# Tuning an antibody against a zinc ribbon protein

The target is a C4-type zinc ribbon domain-containing protein from Eisenbacteria bacterium.

Target sequence: MNDQLQALVALQDLDLLIREAKDPERATQEEELGFPLGGVDKLERTRERLAKQIDDRLLQLYERMSRRYDRVVVRVEGSVCLGCFMGLPTAATRRVSDSRRVENCENCGRILYRI

Starting antibody Fv, numbered sequentially along each chain: VH: EVQLVQSGAEVKKPGESLRISCKGSGYTFTRYVIEWVRQMPGKGLEWMGDIYPDNSDTNYSPSFQGHVTISADKSISTAYLQWSSLKASDTAMYYCARGTKKGPLALSYWGQGTLVTVSS VL: DIVMTQTPLSLPVTPGEPASISCKSSQSVLSFFGLKIIPTWYLQKPGQSPQLLIYWTSNRASGVPDRFSGSGSGTDFTLKISRVEAEDVGVYYCQNSNVFTFTFGQGTKLEIK

The predicted pose of the binder on its target:
């Protein structure tokens, strides 16, 4: 998995944490227990630094997709896209393993990676 | 249950301003893009643009850039489509629509439509 | 911008017979990252809002009968109805699905003759 895809997977995991940390119900519970709310600010600063390591066009694609998909970057397991659970052609599956390019699912359009 | 409920039909004259609304319910409004689609009488569907209510990021079809304004008020879960000066050619049905984040990049939920009639 | 071109624009059909609608895109890939075109189909019945029919080229939306099928690749996509029923009347739209823009075909009006 190339460095750009690695960074993008990490960014997506971080965005899920930020979303959970911004949950109004969770934020209210933290205030009632006396915990500081500054954790979201630290997560967002970390996000800013990580995003700078990602190609601007790839980041733009990711951010546009994340407004329409809960998970934008998904793993291929065998020949199956784990975003839509549809099978992929053998040629497409092999292209996902090529560390020099970004591939999308021919069914759902999600960005694919393989461990 | 996800619902998109639009404001009622409008009859206007050329040169007047107008804002129509699309209220989302049954979901977290700020997490989903709202799309606007025009259908002129007897014609097909035309994508106009969209808005992400969380941060008001908007995108417009080139055909509609500068002709309409898309906005949202997230405190009342409502998206808006607005004209500063209507033309007779703005006579059309206007739909708001939304996709799902678990499914296709496709418009799964549609409002009932708002008929706008612009005539002298 | 991607242009989606539908043919025919008008499709009179005898009930029980098959129907086929073509949708062609002006490009086989999106200019951004070379992402594949993945069409969606909608049906708008008379007096109603559009409804999702086929997504991801060939997947039927919930509640859509199996007489509807989608296919295609590259620039050429097809919606087929194996046996047309009276409830199938309306206007069919193909749509380019991408995260930046949505582009509809002109529509194909299916009528019972």
């Amino acid at each position: 998995m190339n460095d750009q895809l690695q960074a993008l997977v990490a960014l997506q995991d971080l965005d899920l944490l930020i979303r959970e940390a911004k949950d109004p119900e969770r934020a209210t519970q933290e205030e009632e227990l006396g915990f500081p709310l500054g954790g979201v600010d630290k997560l967002e600063r970390t996000r800013e630094r990580l995003a700078k390591q990602i190609d601007d066009r790839l980041l733009q694609l990711y951010e546009r997709m994340s407004r329409r998909y809960d998970r934008v970057v998904v793993r291929v397991e065998g020949s199956v896209c784990l975003g839509c659970f549809m099978g992929l052609p053998t040629a497409a599956t092999r292209r996902v393993s090529d560390s020099r390019r970004v591939e999308n699912c021919e069914n759902c359009g999600r960005i694919l990676y393989r461990i | 249950e996800v619902q998109l409920v639009q404001s009622g039909a409008e009859v206007k004259k050329p040169g007047e301003s107008l804002r129509i609304s699309c209220k989302g319910s049954g979901y977290t409004f700020t997490r989903y893009v709202i799309e606007w689609v025009r259908q002129m009488p007897g014609k097909g569907l035309e994508w106009m643009g969209d808005i992400y209510p969380d941060n008001s990021d908007t995108n417009y079809s080139p055909s509609f850039q500068g002709h309409v304004t898309i906005s949202a008020d997230k405190s009342i879960s409502t998206a808006y489509l607005q004209w500063s000066s209507l033309k007779a050619s703005d006579t059309a049905m206007y739909y708001c629509a939304r996709g799902t984040k678990k499914g296709p990049l496709a418009l799964s939920y549609w409002g009932q439509g708002t008929l706008v009639t612009v005539s002298s | 911008d991607i242009v989606m071109t539908q043919t025919p624009l008008s499709l009179p059909v005898t009930p029980g017979e098959p129907a086929s609608i073509s949708c062609k895109s002006s490009q086989s890939v999106l200019s951004f990252f070379g992402l594949k075109i993945i069409p969606t189909w909608y049906l708008q019945k008379p007096g109603q809002s559009p409804q999702l029919l086929i997504y991801w080229t060939s997947n039927r939306a919930s509640g859509v009968p199996d007489r509807f099928s989608g296919s295609g690749s590259g620039t050429d996509f097809t919606l087929k109805i194996s046996r047309v029923e009276a409830e199938d009347v309306g206007v069919y739209y193909c749509q380019n699905s991408n995260v930046f823009t949505f582009t509809f075909g002109q529509g194909t009006k299916l009528e019972i003759k």

All structures and binding effects described here come from computation, not from measurement.

## 1. Heavy R31→D and light W56→T

This candidate is predicted to impair binding severely. In the starting design, our template, heavy R31 forms a salt bridge with target D70, and light W56 lies against target C84, N107 and C108. Aspartate could repel D70, and threonine offers far less surface than tryptophan. Either might matter, but the candidate cannot be placed reliably on the target.

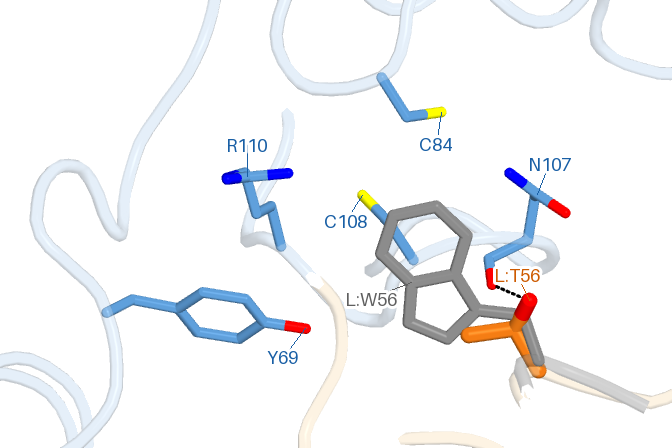
Light W56→T near target C84, N107 and C108, with the old side chain gray, the new one orange and the target blue. The close-ups each come from a single predicted structure, whose polar contacts are dashed; the text counts only contacts that most of the models share.

## 2. Heavy K101→M and heavy K102→G

Changing both lysines is predicted to impair binding sharply. In the template, heavy K101 runs along target R68, Y69 and D70, while heavy K102 only grazes the target. The mutations remove positive charge near D70 and may loosen the CDR-H3 loop, although the modelled complex is too uncertain to show what happens.

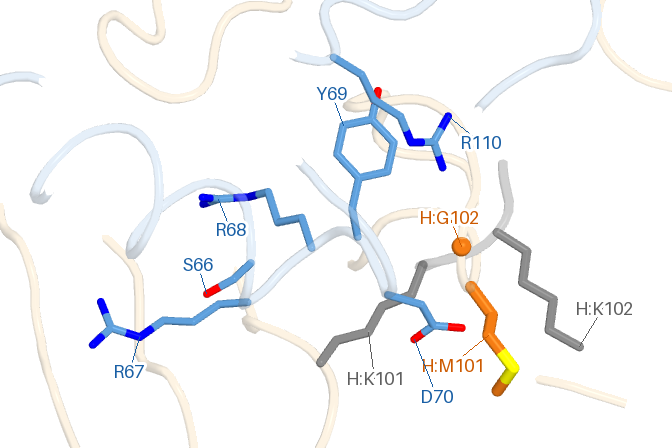
Heavy K101→M and K102→G beside target R68, Y69, D70 and R110.

## 3. Heavy Y52→D and light V99→Y

Together, these mutations are predicted to impair binding. Heavy Y52 rests against target R67, but the aspartate finds no lasting contact, despite its complementary charge. Light Y99 touches target L61 and M65 and hydrogen-bonds to N104, while giving up the valine's backbone hydrogen bond to target R64. The antibody shifts, and the bridge from heavy R31 to target D70 disappears.

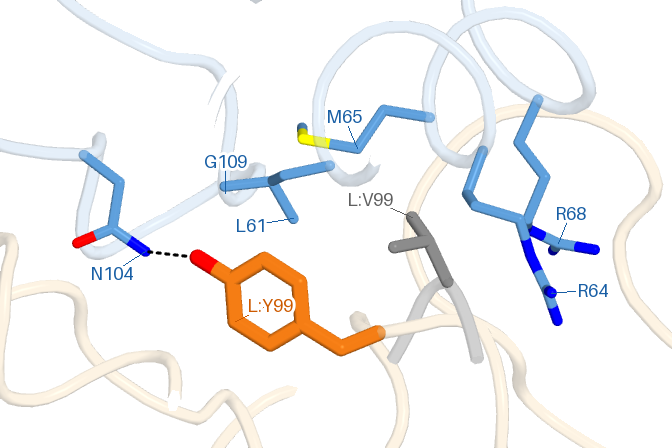
Light V99→Y among target L61, R64, M65 and N104.

## 4. Heavy Y52→W and light L35→R

Predicted binding is essentially unchanged, so the template stays. Tryptophan preserves the contact with target R67, plausibly because either aromatic ring offers arginine a flat surface. Light R35 trades the leucine's contacts with target L61 and N104 for contact with G109 and a hydrogen bond to the N107 backbone.

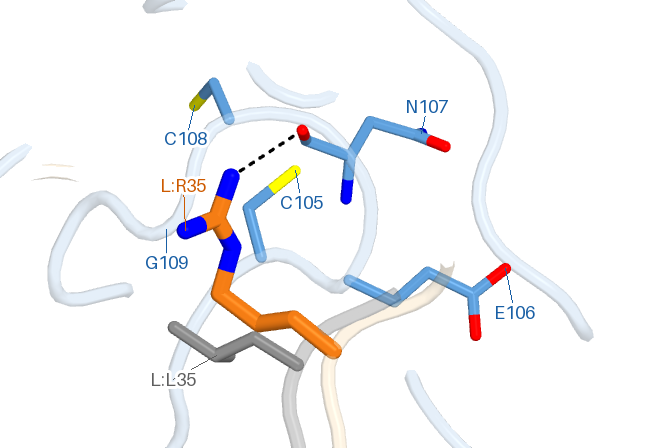
Light L35→R beside target N107 and G109, with the old binder laid onto the new pose.

## 5. Heavy R31→K and light L35→R

This pair is predicted to impair binding, and it yields no dependable arrangement of the complex. Light R35 was tolerated in candidate 4, which casts suspicion on heavy K31: lysine keeps the charge but may not reproduce arginine's bridge to target D70. The accompanying mutations differ, however, so this is only an inference.

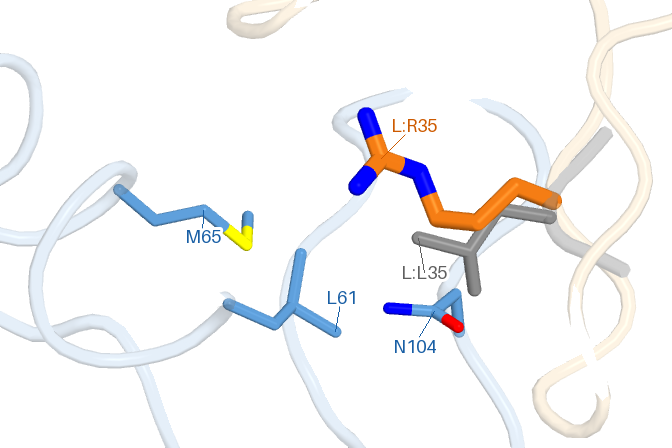
Light L35→R near target L61, M65 and N104.

## 6. Light L35→T and light V99→I

These mutations leave predicted binding about level and are not kept. Light T35 touches target E106 in place of L61 and N104. Light I99 retains the valine's contacts with target R64 and M65, but its backbone hydrogen bond moves to R68. As the antibody shifts, light F32 and F33 leave target R57 and new contacts form elsewhere, perhaps balancing the loss.

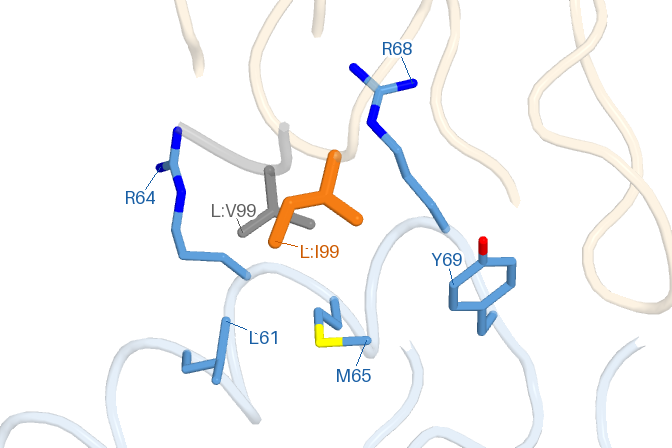
Light V99→I alongside target R64, M65 and R68.

## 7. Heavy Y52→D and heavy D57→K

The combination is predicted to impair binding heavily. Both template residues hold target R67, heavy Y52 with its ring and heavy D57 through a salt bridge. The candidate removes the ring and puts a positive charge where the bridging acid was. That is a plausible cause, though no trustworthy structure emerges to confirm it.

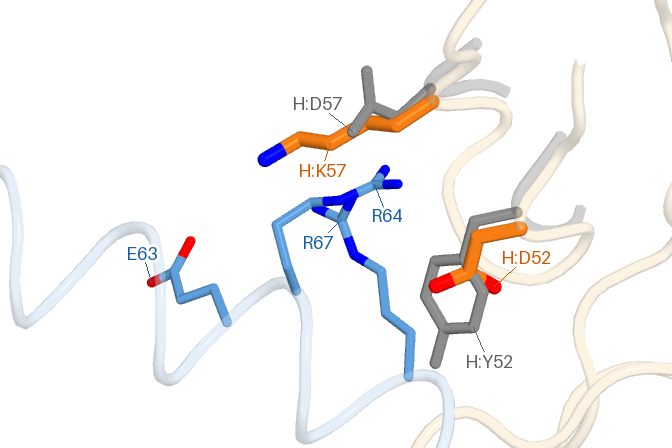
Heavy Y52→D and D57→K near target R64 and R67, with the variant laid onto the template's pose.

## 8. Light K36→L and light F100→N

Here the mutations are predicted to impair binding. Light K36 forms a salt bridge with target E106, which leucine cannot do, and the new side chain touches target G109 instead. Light F100 covers target Q60, L61 and R64, whereas the smaller, polar asparagine only skims R64 and R68. Lost charge pairing and lost hydrophobic contact could both contribute.

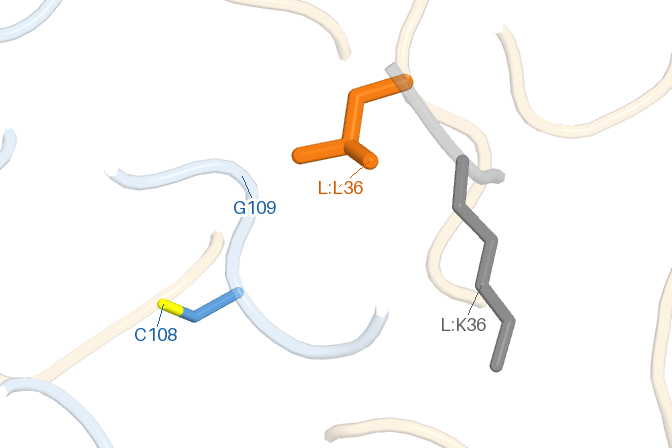
Light K36→L next to target C108 and G109, with the old binder laid onto the new pose.

## 9. Heavy E35→D and light N59→Y

This candidate is predicted to improve binding and becomes the template. The shorter acid at heavy 35 keeps its salt bridge with target R68. Light N59 hardly reaches target M86, but tyrosine settles against it, and aromatic rings generally suit methionine's sulfur. Light W56 also gains a hydrogen bond to target Y69. Either mutation could be responsible for the gain.

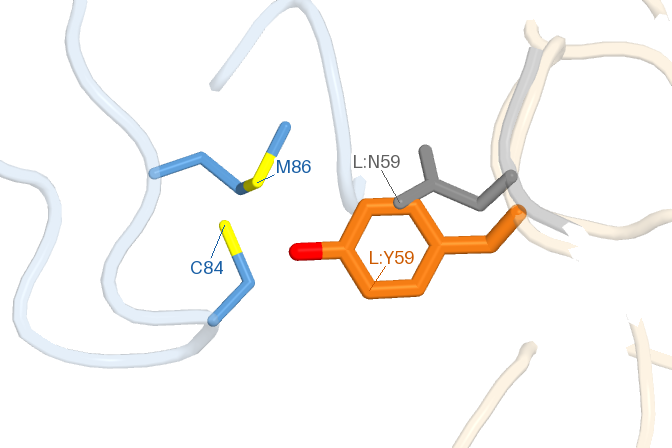
Light N59→Y near target C84 and M86.

## 10. Heavy D35→E and heavy K101→H

Restoring the glutamate while introducing histidine is predicted to impair binding. The bridge from heavy 35 to target R68 survives. Heavy H101 hydrogen-bonds to the target R67 backbone, but lacks the lysine's contact with Y69 and its backbone pairing with D70. A short ring may follow this stretch less well than a long, flexible chain.

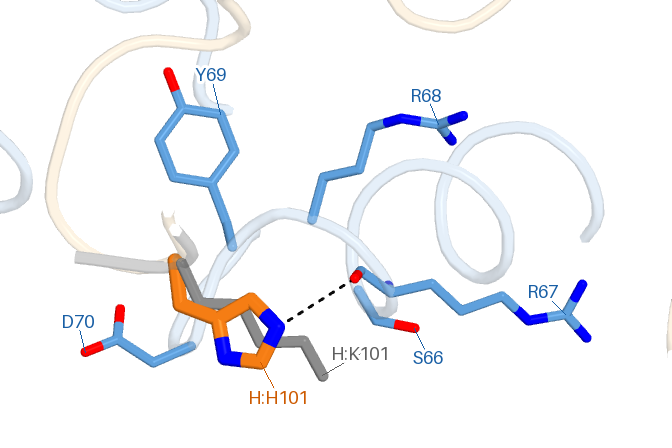
Heavy K101→H along target R67, R68, Y69 and D70.

## 11. Heavy D35→E and heavy T100→E

The two glutamates are predicted to impair binding. Heavy E35 still bridges to target R68, and heavy E100, like the threonine before it, only brushes that arginine. These contacts do little to explain the result. Candidates 10 and 11 share the return to heavy E35, hinting that aspartate fits better, but neither tests it alone.

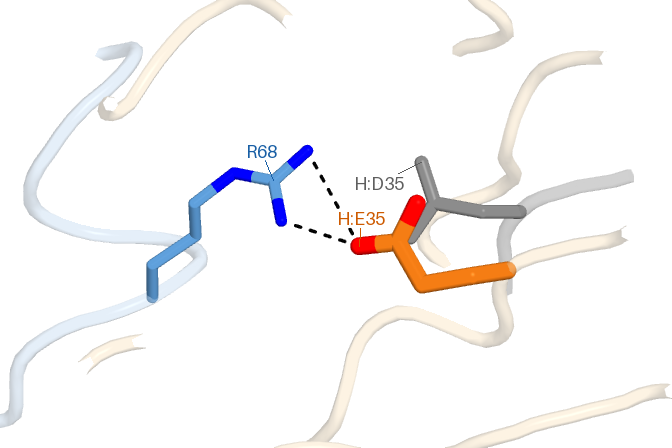
Heavy D35→E facing target R68.

## 12. Heavy L105→G and light F102→Y

Together these are predicted to improve binding, and both enter the template. Light Y102 keeps the ring contact with target R68 and adds a hydrogen bond. Glycine gives up heavy L105's contacts with target R68 and Y69, yet nearby heavy G103 now pairs backbone to backbone with R68. Removing the leucine may let CDR-H3 settle closer, though the tyrosine could also account for the gain.

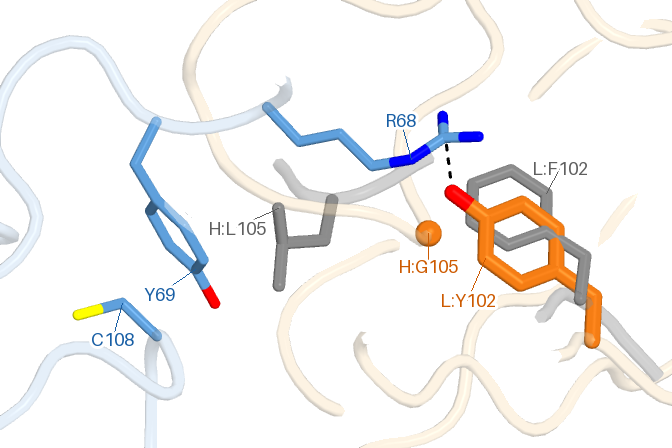
Heavy L105→G and light F102→Y around target R68 and Y69.

## 13. Heavy D50→E and light P39→V

This pair is predicted to improve binding and is carried forward. In the template, heavy D50 bridges only to target R68, while the longer glutamate reaches both R64 and R68. That may outweigh the loss of hydrogen bonds from heavy N59 to target R64 and light Y102 to target R68. Light 39 makes no persistent target contact as either residue, but could influence loop shape.

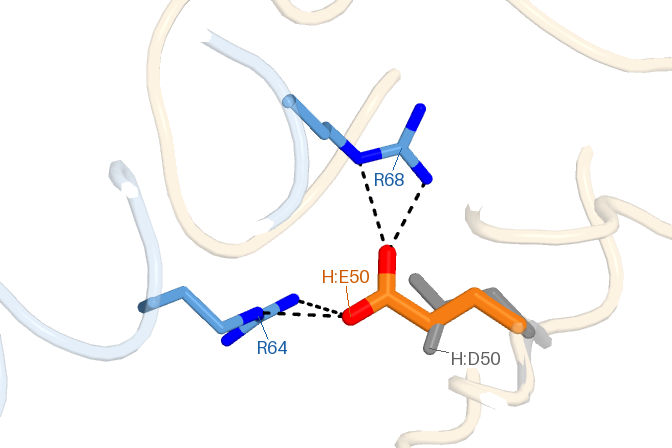
Heavy D50→E with target R64 and R68.

## 14. Heavy Y52→T and heavy K102→Y

These mutations are predicted to impair binding substantially. Heavy T52 scarcely meets target R67, consistent with that arginine preferring a broad ring. Heavy Y102 loses the lysine's backbone hydrogen bond to target R68, a reminder that changing a side chain can disturb main-chain contacts. Heavy E50 also exchanges its bridge to target R64 for one to R67.

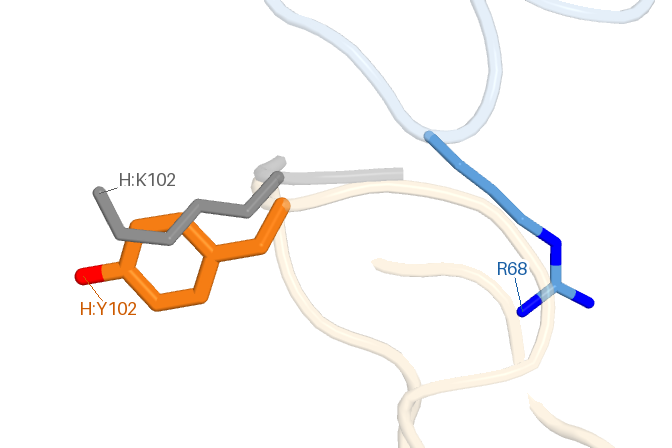
Heavy K102→Y beside target R68.

## 15. Heavy D35→H and heavy N59→Q

The candidate is predicted to impair binding by a wide margin. Histidine lacks the aspartate's negative charge, and the salt bridge from heavy 35 to target R68 disappears. Heavy Q59 hydrogen-bonds to target R64, which the asparagine merely touches. The missing bridge is the likelier culprit, though heavy K101 also loses its backbone pairing with target D70.

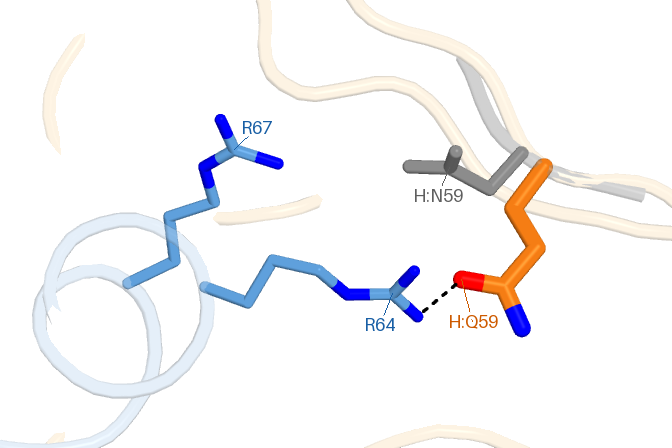
Heavy N59→Q near target R64 and R67.

## 16. Heavy Y52→R and heavy G103→W

Combining these is predicted to impair binding greatly. Heavy R52 abandons the ring contact with target R67, hydrogen-bonds to the S66 backbone and brings positive charge close to target R19. Heavy W103 loses the glycine's backbone bond to target R68, perhaps because it is too bulky for the spot. The antibody shifts, breaking the bridge from heavy E50 to target R64.

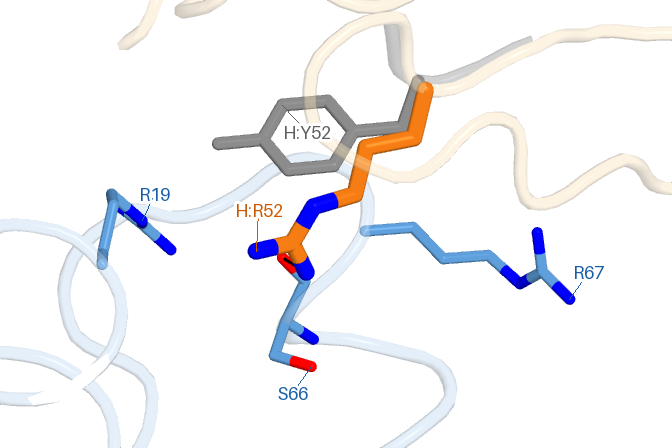
Heavy Y52→R near target R19, S66 and R67, with the old binder laid onto the new pose.

## 17. Heavy K101→H and heavy G103→A

These CDR-H3 mutations are predicted to impair binding. Heavy H101 makes only glancing contacts, without the lysine's hydrogen bonds to the target R67 and D70 backbones. Heavy A103 loses the glycine's bond to target R68. Even a methyl group may disrupt this close fit, although the histidine could be enough to explain the result.

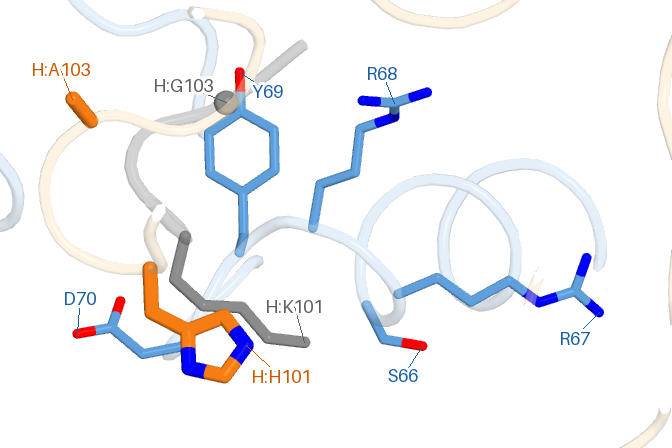
Heavy K101→H and G103→A along target R67, R68, Y69 and D70.

## The resulting design

Candidate 13 is the best overall, with a confidently modelled interface and much better predicted binding than the start. It carries heavy E35→D, D50→E and L105→G, plus light P39→V, N59→Y and F102→Y.

Final sequence: VH: EVQLVQSGAEVKKPGESLRISCKGSGYTFTRYVIDWVRQMPGKGLEWMGEIYPDNSDTNYSPSFQGHVTISADKSISTAYLQWSSLKASDTAMYYCARGTKKGPGALSYWGQGTLVTVSS VL: DIVMTQTPLSLPVTPGEPASISCKSSQSVLSFFGLKIIVTWYLQKPGQSPQLLIYWTSYRASGVPDRFSGSGSGTDFTLKISRVEAEDVGVYYCQNSNVFTYTFGQGTKLEIK

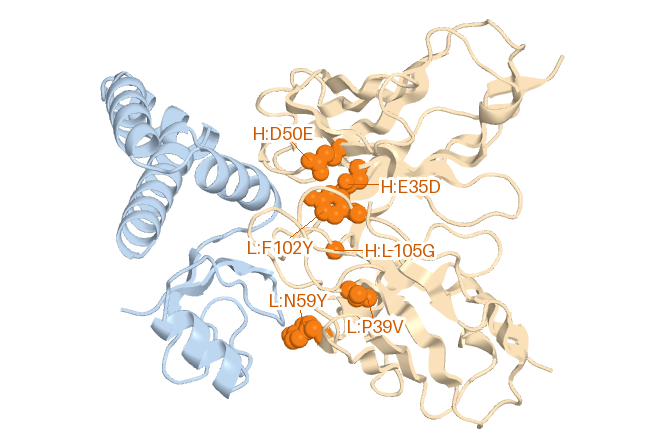
The final complex, with the target pale blue, the antibody pale orange and the side chains that differ from the start as orange spheres.

## What this target wants

Because the mutations came in pairs, preferences at single positions remain inferences. The predictions favor surrounding target R64, R67 and R68 with acids and aromatic rings. Heavy D35 pairs with R68, heavy E50 with R64 and R68, and heavy D57 with R67. Tyrosine or tryptophan at heavy 52 supports R67, and light Y102 lies against R68.

In CDR-H3, they favor lysines at heavy 101 and 102 and glycines at 103 and 105, a combination that lets the loop hydrogen-bond to the backbone of target R67, R68 and D70.

On the light chain, they favor hydrophobic cover from F32, F33 and F100 across target R57, L58 and L61, and from W56 against target C84, N107 and C108. Light K36 supplies positive charge near target E103 and E106, while light 35 and 99 appear more tolerant of change.

The models argue against removing the acids that face the arginines, placing a non-aromatic residue at heavy 52 or enlarging heavy G103. Replacing heavy R31 or K101 also looks risky, even though the substitutes may seem chemically similar.